A binder for the DDE endonuclease from Actinomycetes faced a chemically mixed site. An exposed strand offered backbone hydrogen bonds, while the surface around it combined leucines, alanines and tyrosines with positively charged arginines and lysines. Covering such a surface means burying nonpolar atoms without leaving the polar groups between them short of partners.

The target sequence was: MAGGKTTAAARDAWVCFLDETGQGLRPPRGRTWARRGVTPVVRVPGRGGSGRVSVVGMVCYKPGHRARLLYRARVSHGRPGERKGLGWQDCRDLLLAAHAQLPGGRLMVVWDRLNIHLQAEMAAFLREHAGWVSAVALPAYAPDLNPAEGVWSYLKRTAMVHLAARSIDQVFQVVKHGLKRMQYRPGLLVGFLAETGLAWDDLRST

The starting design, a 77-residue minibinder, was: MSKEEEIEKLAEEIAKAYKEGKKEVKVKFRGEEFTLDLNPPDGILEYNGINIVVDEDLSSIENIKKVLKIMEKMIKQ

The predicted pose of the binder on its target:
């Protein structure tokens, strides 16, 4: 059976779906889970719309282990010269944290090729650390195959649905609180993978 | 203070905070600051904006020491 060649490293790796999102002071869109008969609009008192919360996260899966969400969140206040988002270093640091924390420490990262991993520094990092990390681009046909989109959607529908933040710092705290609640609920994270329709065997065959 | 003595001291401090029912502990380790959110038996470790679940039973000194070793690895990055 020459085709049964799943390497020990590939078999032992965590499959980590990496994605990023940003949140500003704009109200969330879509249906609300508020009390019946009301469709409230989250309003933020006007300060000009500056500021942004950026999150890079990984939802990590391995049979026999609890699913895990790891993330880095940063706030930008819209000041001149201030970074507006995340860089390759934030992704690097998240990968290193996952390597340190996840049992076995081997990662197969699944991500969108249009983001952080296009930078030359990230490519060099991955080559240098190929002993424990590899990366696979999402199939061109299926960005909805990323369970991290489920994390972002759930956050918007639950923690942010009635947000009346007065500042970007309040948005930041709401985002962190919502993500923390998901981190304590690995069954919810498994549900996000199930919603994609991906089977574990399909993930391991890439 | 030796490396082992620092780890032992911090583990005792975290264990005390856990027994006292505190919801979080701020930890200084190797010149860096960490926050440990406590939701028994689990916790969330935050360092430089990175947030990870530590699913060790934090009522145990030995398990707290495992968390400190994770912190040590995160610093060395």
């Amino acid at each position: 059976m020459a085709g049964g060649k799943t390497t020990a490293a590939a078999r032992d790796a965590w499959v980590c779906f990496l994605d990023e999102t940003g949140q500003g002071l704009r109200p969330p869109r879509g249906r609300t889970w508020a009390r019946r008969g009301v469709t409230p609009v989250v309003r933020v008192p006007g300060r000009g719309g500056s500021g942004r919360v950026s999150v890079v996260g990984m939802v990590c899966y391995k049979p026999g282990h609890r699913a895990r969400l790891l993330y880095r969140a940063r706030v930008s206040h819209g000041r001149p010269g201030e970074r507006k988002g995340l860089g390759w270093q934030d992704c690097r640091d998240l990968l290193l944290a996952a390597h340190a924390q996840l049992p076995g420490g081997r990662l197969m990262v699944v991500w969108d090729r249009l983001n952080i991993h296009l930078q030359a520094e990230m490519a060099a990092f991955l080559r240098e650390h190929a002993g424990w990390v590899s990366a696979v681009a999402l199939p061109a046909y299926a960005p909805d195959l990323n369970p991290a989109e489920g994390v972002w959607s759930y956050l918007k529908r639950t923690a942010m649905v009635h947000l009346a933040a007065r500042s970007i710092d309040q948005v930041f705290q709401v985002v962190k609180h919502g993500l923390k609640r998901m981190q304590y609920r690995p069954g919810l994270l498994v549900g996000f993978l199930a919603e994609t329709g991906l089977a574990w065997d399909d993930l391991r065959s890439t | 203070m030796s490396k082992e003595e620092e780890i032992e001291k911090l583990a005792e401090e975290i264990a005390k905070a856990y027994k006292e029912g505190k919801k979080e502990v701020k930890v200084k380790f190797r010149g860096e600051e960490f926050t440990l959110d406590l939701n028994p038996p689990d916790g969330i470790l935050e360092y430089n904006g990175i947030n990870i679940v530590v699913d060790e039973d934090l009522s145990s000194i030995e398990n707290i020491k495992k968390v400190l070793k994770i912190m040590e690895k995160m610093i060395k990055q």

All structures and outcomes described here were computed rather than measured, with each effect reflecting a model's assessment of the predicted interface.

In the starting complex, the binder's fourth strand and the loop before it paired with the target backbone at Tyr71 and Ala73. Its second and third strands faced the target helix bearing Lys176, Lys180, Gln183 and Tyr184, and its second helix lay against target Ala100 and Gln101. This design was the first baseline, and each variant made substitutions in whichever binder was best so far.

Asp37Leu with Leu38Val, both in the second strand, ranked far lower. Binder Asp37 had formed a salt bridge with target Lys180 and hydrogen bonds with target Tyr184. Leucine, similar in size but nonpolar, only grazed them, while binder Val38 lost an already faint contact. The missing polar interactions were the likelier cause.

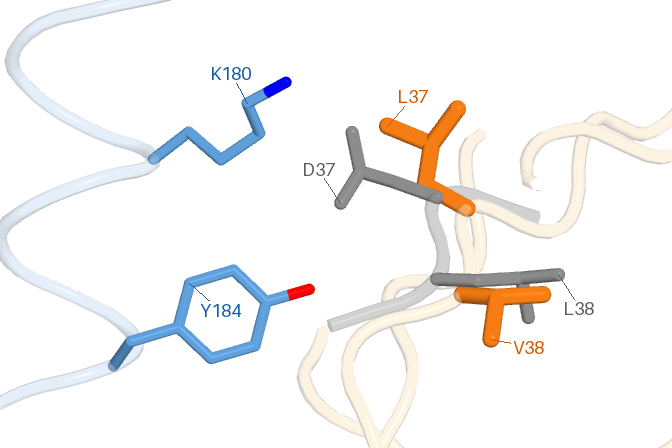
Asp37Leu and Leu38Val are shown near target Lys180 and Tyr184, with old side chains gray, new ones orange and target residues blue. Here and below, any dashes link polar atoms that lie close in one sampled model; the description keeps to bonds found in a majority of the models.

Asn51Ile with Asp55Ala was predicted to be severely damaging. Binder Asn51 had hydrogen-bonded through its backbone to target Tyr71 and Gln183, and binder Asp55 had formed a salt bridge from a loop to target Arg68. The variant could not be placed reliably, so its new contacts were unknown.

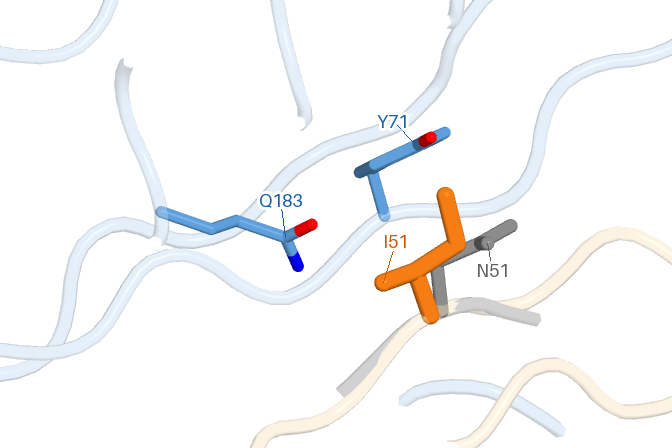
Asn51Ile is laid onto the earlier design's pose beside target Tyr71 and Gln183.

Combining Asp37Gln and Asn51Arg gave a much poorer predicted binder, again without a trustworthy pose. Removing an acid and adding a base near the target's lysines may have been electrostatically unfavorable.

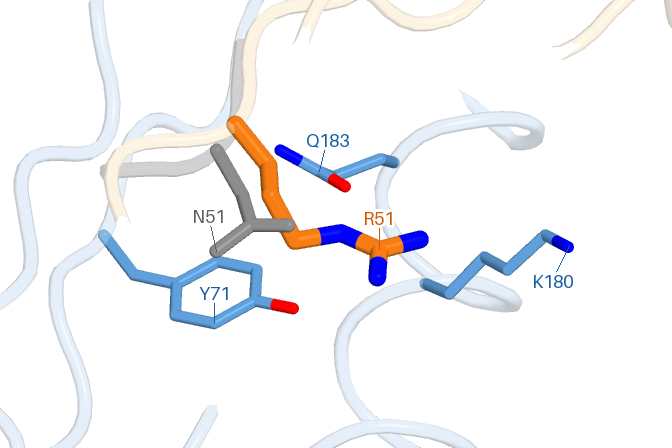
Asn51Arg is shown with target Tyr71, Lys180 and Gln183.

Asp42Phe and Glu46Asn, in the third strand, made binding far less likely, by the model. The original acids had formed salt bridges with target Arg66 and Lys176, respectively, and both disappeared. The new ring lay against target Arg66, Tyr184 and Pro186, but this packing apparently did not compensate.

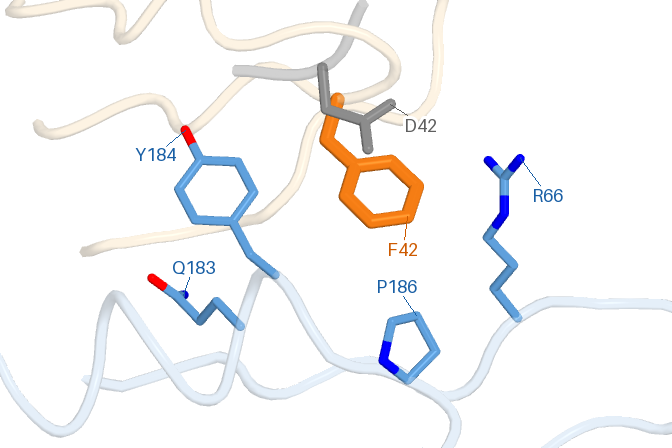
Asp42Phe is shown among target Arg66, Gln183, Tyr184 and Pro186.

The variant carrying Asn39Ser and Lys73Asn ranked lower. Both substitutions shortened a side chain, leaving only marginal contact where binder Asn39 had rested on target Tyr184 and binder Lys73 on target Ala100. Lost reach at either position could explain the decline.

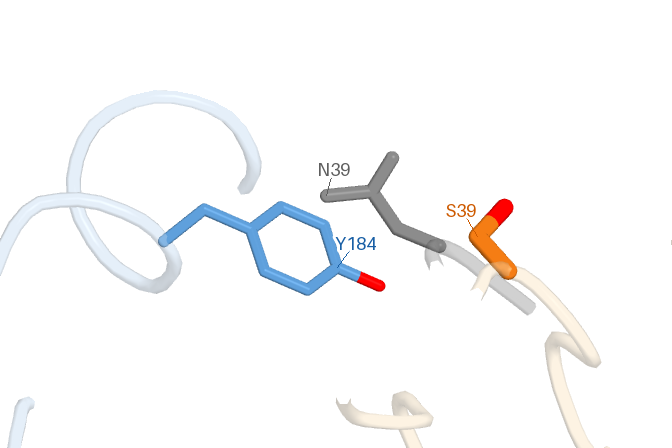
Asn39Ser is shown beside target Tyr184.

Leu38Ala with Asn48Phe was a far poorer predicted binder. Binder Leu38 had scarcely met the target, and loop residue Asn48 had made a backbone hydrogen bond to target Arg72. Asparagine suits turn conformations that phenylalanine adopts less readily, but no dependable pose emerged to support that explanation.

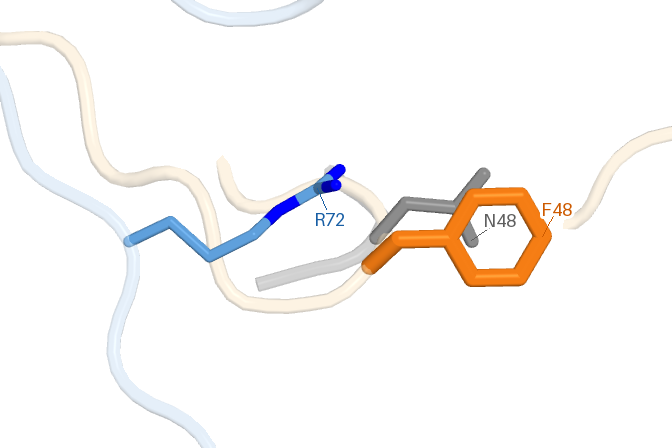
Asn48Phe is shown beside target Arg72.

Asp42Asn and Ile50Phe together were predicted to be highly damaging. In the fourth strand, binder Phe50 kept isoleucine's contacts with target Arg72 and Asp93 and added Leu94. However, neutral Asn42 lost the salt bridge to target Arg66, and binder Lys73 came away from target Ala100. The bulkier ring may have disturbed the fit nearby.

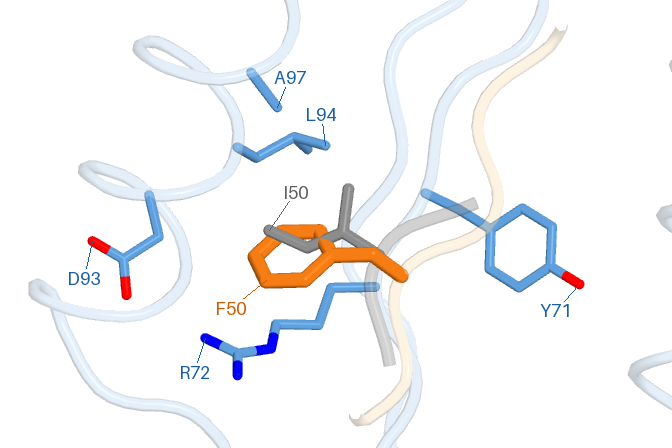
Ile50Phe is shown with target Tyr71, Arg72, Asp93, Leu94 and Ala97.

Asn39Ser paired with Ile50Leu ranked far lower, and the model found no reliable placement for it. The earlier variant containing Asn39Ser had suffered less, which cast suspicion on binder Leu50. Isoleucine branches next to the backbone and favors strands more than leucine does, so even this conservative exchange could have mattered.

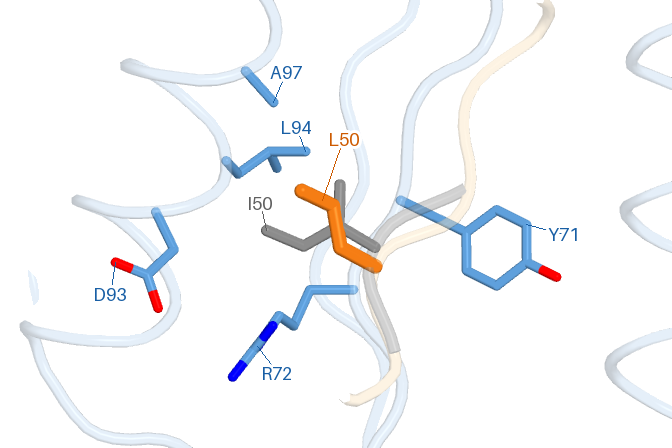
Ile50Leu is shown among target Tyr71, Arg72, Asp93, Leu94 and Ala97.

With Asn39Lys and Asn51Ile, the design was much less likely to bind, by the model. The two asparagines had rested on target Tyr184 and Tyr71, but the new pose was too uncertain to interpret. Binder Ile51 had now appeared in two large declines, though never alone.

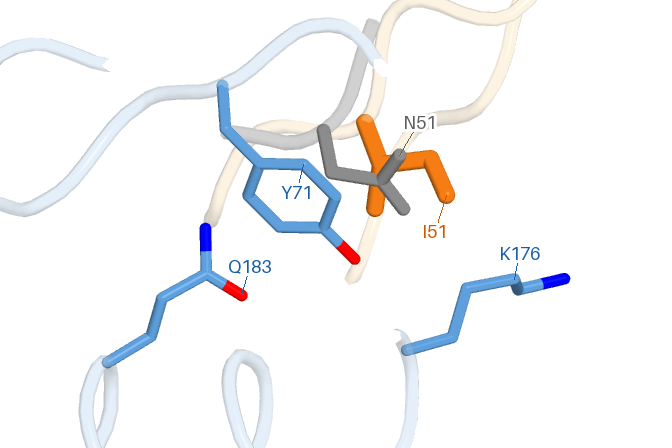
Asn51Ile is shown with target Tyr71, Lys176 and Gln183.

Asp42Gln with Asn51Phe ranked higher, and both substitutions entered the baseline. Binder Phe51 preserved the backbone hydrogen bonds to target Tyr71 and Gln183 and extended its packing from Tyr71 to target Lys176. A flat ring suits both a tyrosine neighbor and the hydrocarbon stem of a lysine, which plausibly explained the gain. The salt bridges from binder positions 42 and 46 were both lost, so neither was indispensable in this setting.

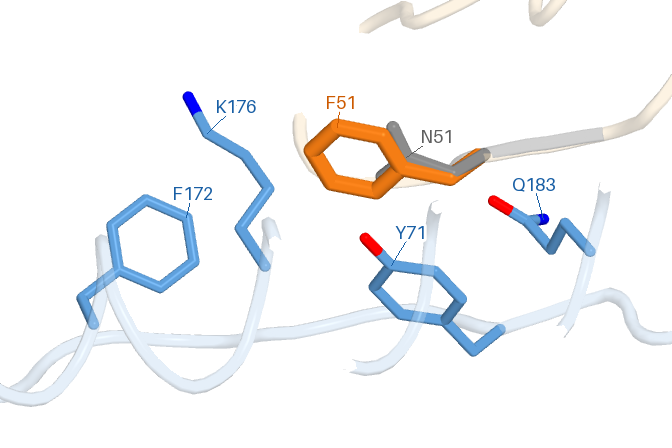
Asn51Phe is shown among target Tyr71, Phe172, Lys176 and Gln183.

Gly43Asp and Met74Ile produced a much poorer predicted binder than this new baseline. In the second helix, binder Ile74 gained contact with target Ala100, but Asp43 in the third strand found no lasting partner. Binder Asp37, Asn39 and Ile44 each lost an interaction with target Tyr184, suggesting that replacing the glycine had unsettled this part of the sheet.

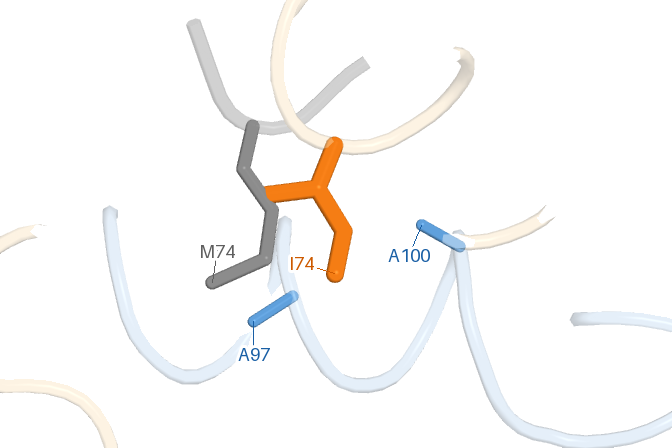
Met74Ile is shown beside target Ala97 and Ala100.

Gly43Met with Ile52Tyr was predicted to be very damaging. The contacts did not explain why: binder Tyr52 still lay against target Leu70 and Gln101, Met43 brushed target Tyr184 as glycine had, and binder Val53 even gained packing there.

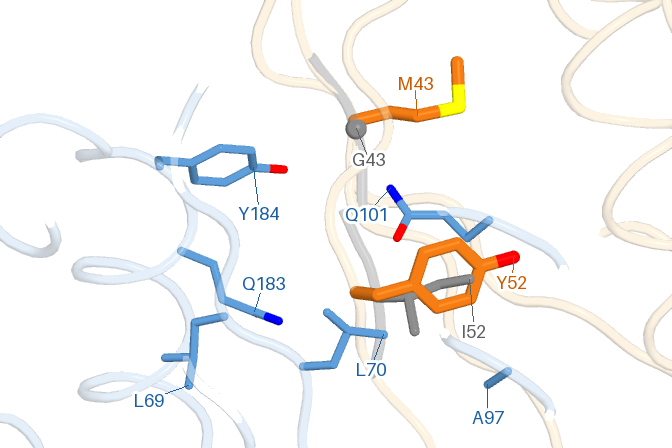
Ile52Tyr and Gly43Met are shown with target Leu69, Leu70, Ala97, Gln101, Gln183 and Tyr184.

Gly49Ser with Val53Tyr was predicted to be advantageous, and both were carried forward. Binder Ser49 retained the backbone pairing with target Ala73. Where valine had packed only against target Gln183, tyrosine also reached target Tyr184 and Arg66, hydrogen-bonding to the latter. This broader coverage may have outweighed the interactions that binder Asp37 and Gln42 lost with target Tyr184.

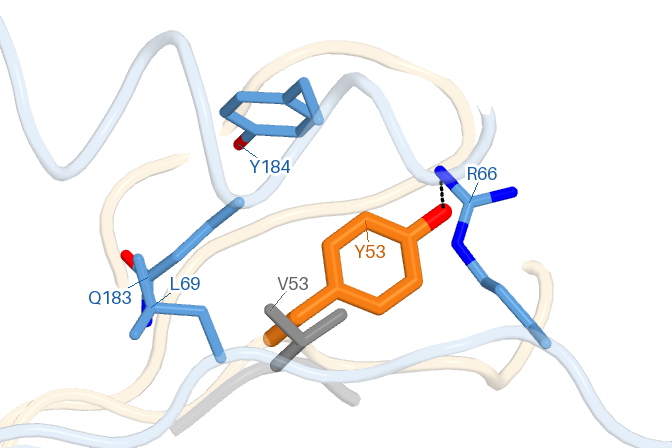
Val53Tyr is shown among target Arg66, Leu69, Gln183 and Tyr184.

Pro40Asn, combined with the reversion Ser49Gly, ranked lower. Binder position 40 made no stable target contact either way, position 49 kept its backbone bond, and binder Asp37 regained a hydrogen bond to target Tyr184. The contacts therefore offered no cause, although both substitutions could have made their loops more flexible.

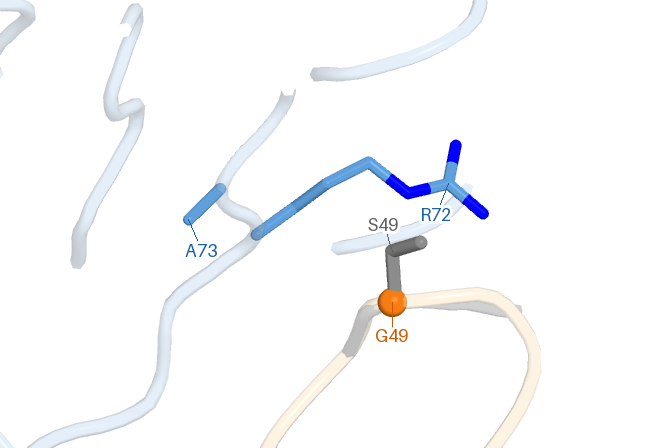
Ser49Gly is shown beside target Arg72 and Ala73.

Tyr53Phe and Lys73Arg gave a better predicted binder, which became the baseline. Binder Phe53 gave up the hydrogen bond to target Arg66 but kept all the ring's packing, suggesting that the hydroxyl was dispensable. Binder Arg73 added a hydrogen bond to the backbone of target Ala100, a role that suits arginine's several donors, and binder Met74 settled against target Ala97.

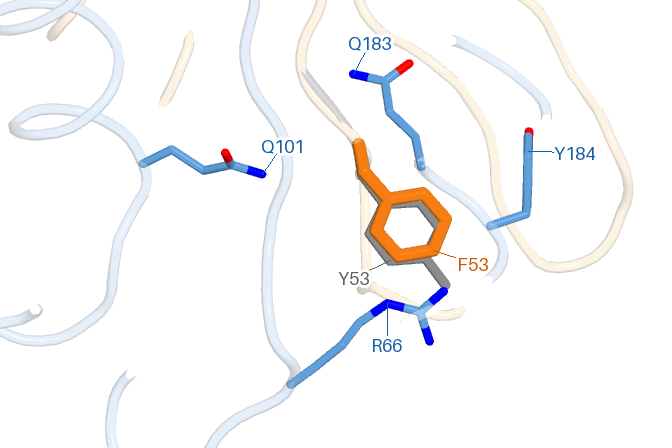
Tyr53Phe is shown with target Arg66, Gln101, Gln183 and Tyr184.

Ser49Glu with Phe53Met was less likely to bind, by the model. Binder Glu49 gained a salt bridge to target Arg74, and hydrogen bonds to target Tyr184 returned, but binder Met53 no longer packed against target Arg66. A flexible chain may have been a poor replacement for a ring beside that arginine, though the glutamate could also have carried a cost.

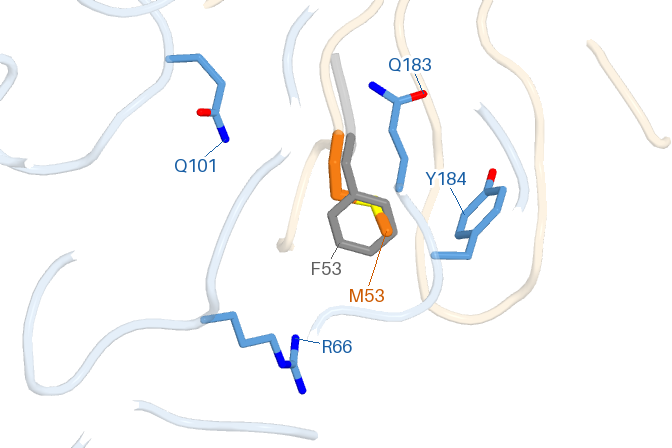
Phe53Met is shown with target Arg66, Gln101, Gln183 and Tyr184.

Phe51Ser and Gln77Met together ranked lower. Binder Ser51 kept the backbone bonds and added a hydrogen bond to target Gln183, but lost contact with target Lys176. The binder's terminal Met77 lay against target Leu96 and Ala97, while its Met74 left Ala97 and its Phe53 stopped packing against Gln183. The new interactions apparently did not repay the lost packing.

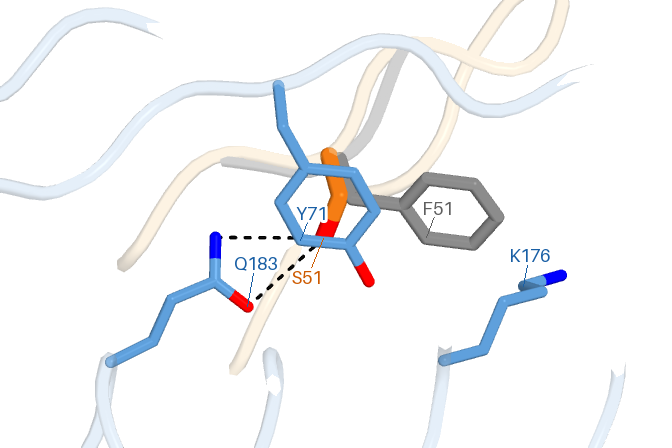
Phe51Ser is shown beside target Tyr71, Lys176 and Gln183.

The best design overall thus carried Asp42Gln, Gly49Ser, Asn51Phe, Val53Phe and Lys73Arg. It ranked far higher than the starting design, and its interface was predicted with confidence.

Its sequence was: MSKEEEIEKLAEEIAKAYKEGKKEVKVKFRGEEFTLDLNPPQGILEYNSIFIFVDEDLSSIENIKKVLKIMERMIKQ

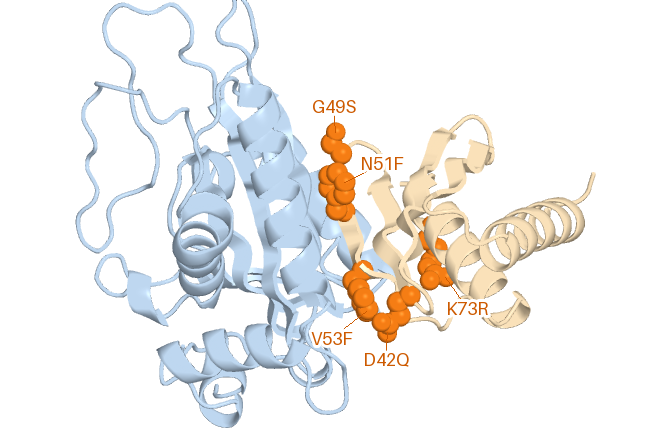
The whole final complex is shown with the target pale blue, the binder pale orange and side chains that differ from the start as orange spheres.

The predictions favored a binder whose backbone at positions 49 and 51 paired with target Ala73 and Tyr71, with nonpolar side chains on both faces of the fourth strand. On one face, aromatic rings at 51 and 53 covered target Tyr71, Lys176, Arg66, Gln183 and Tyr184. On the other, isoleucines at 50 and 52 met target Leu70, Arg72 and the helix spanning Asp93 to Gln101. Around this core, the favored binder kept an acid at 37 for target Lys180, Asn39 and Ile44 against target Tyr184, and long side chains, Arg73 and Met74, for target Ala100 and Ala97.

The predictions disfavored variants that removed the binder's acid at 37, replaced Gly43 or either fourth-strand isoleucine, put isoleucine or arginine at 51, or gave up either ring. Because substitutions always came in pairs, these preferences at single positions remained inferences. Added salt bridges and hydrogen bonds did not rescue the variants that surrendered aromatic packing.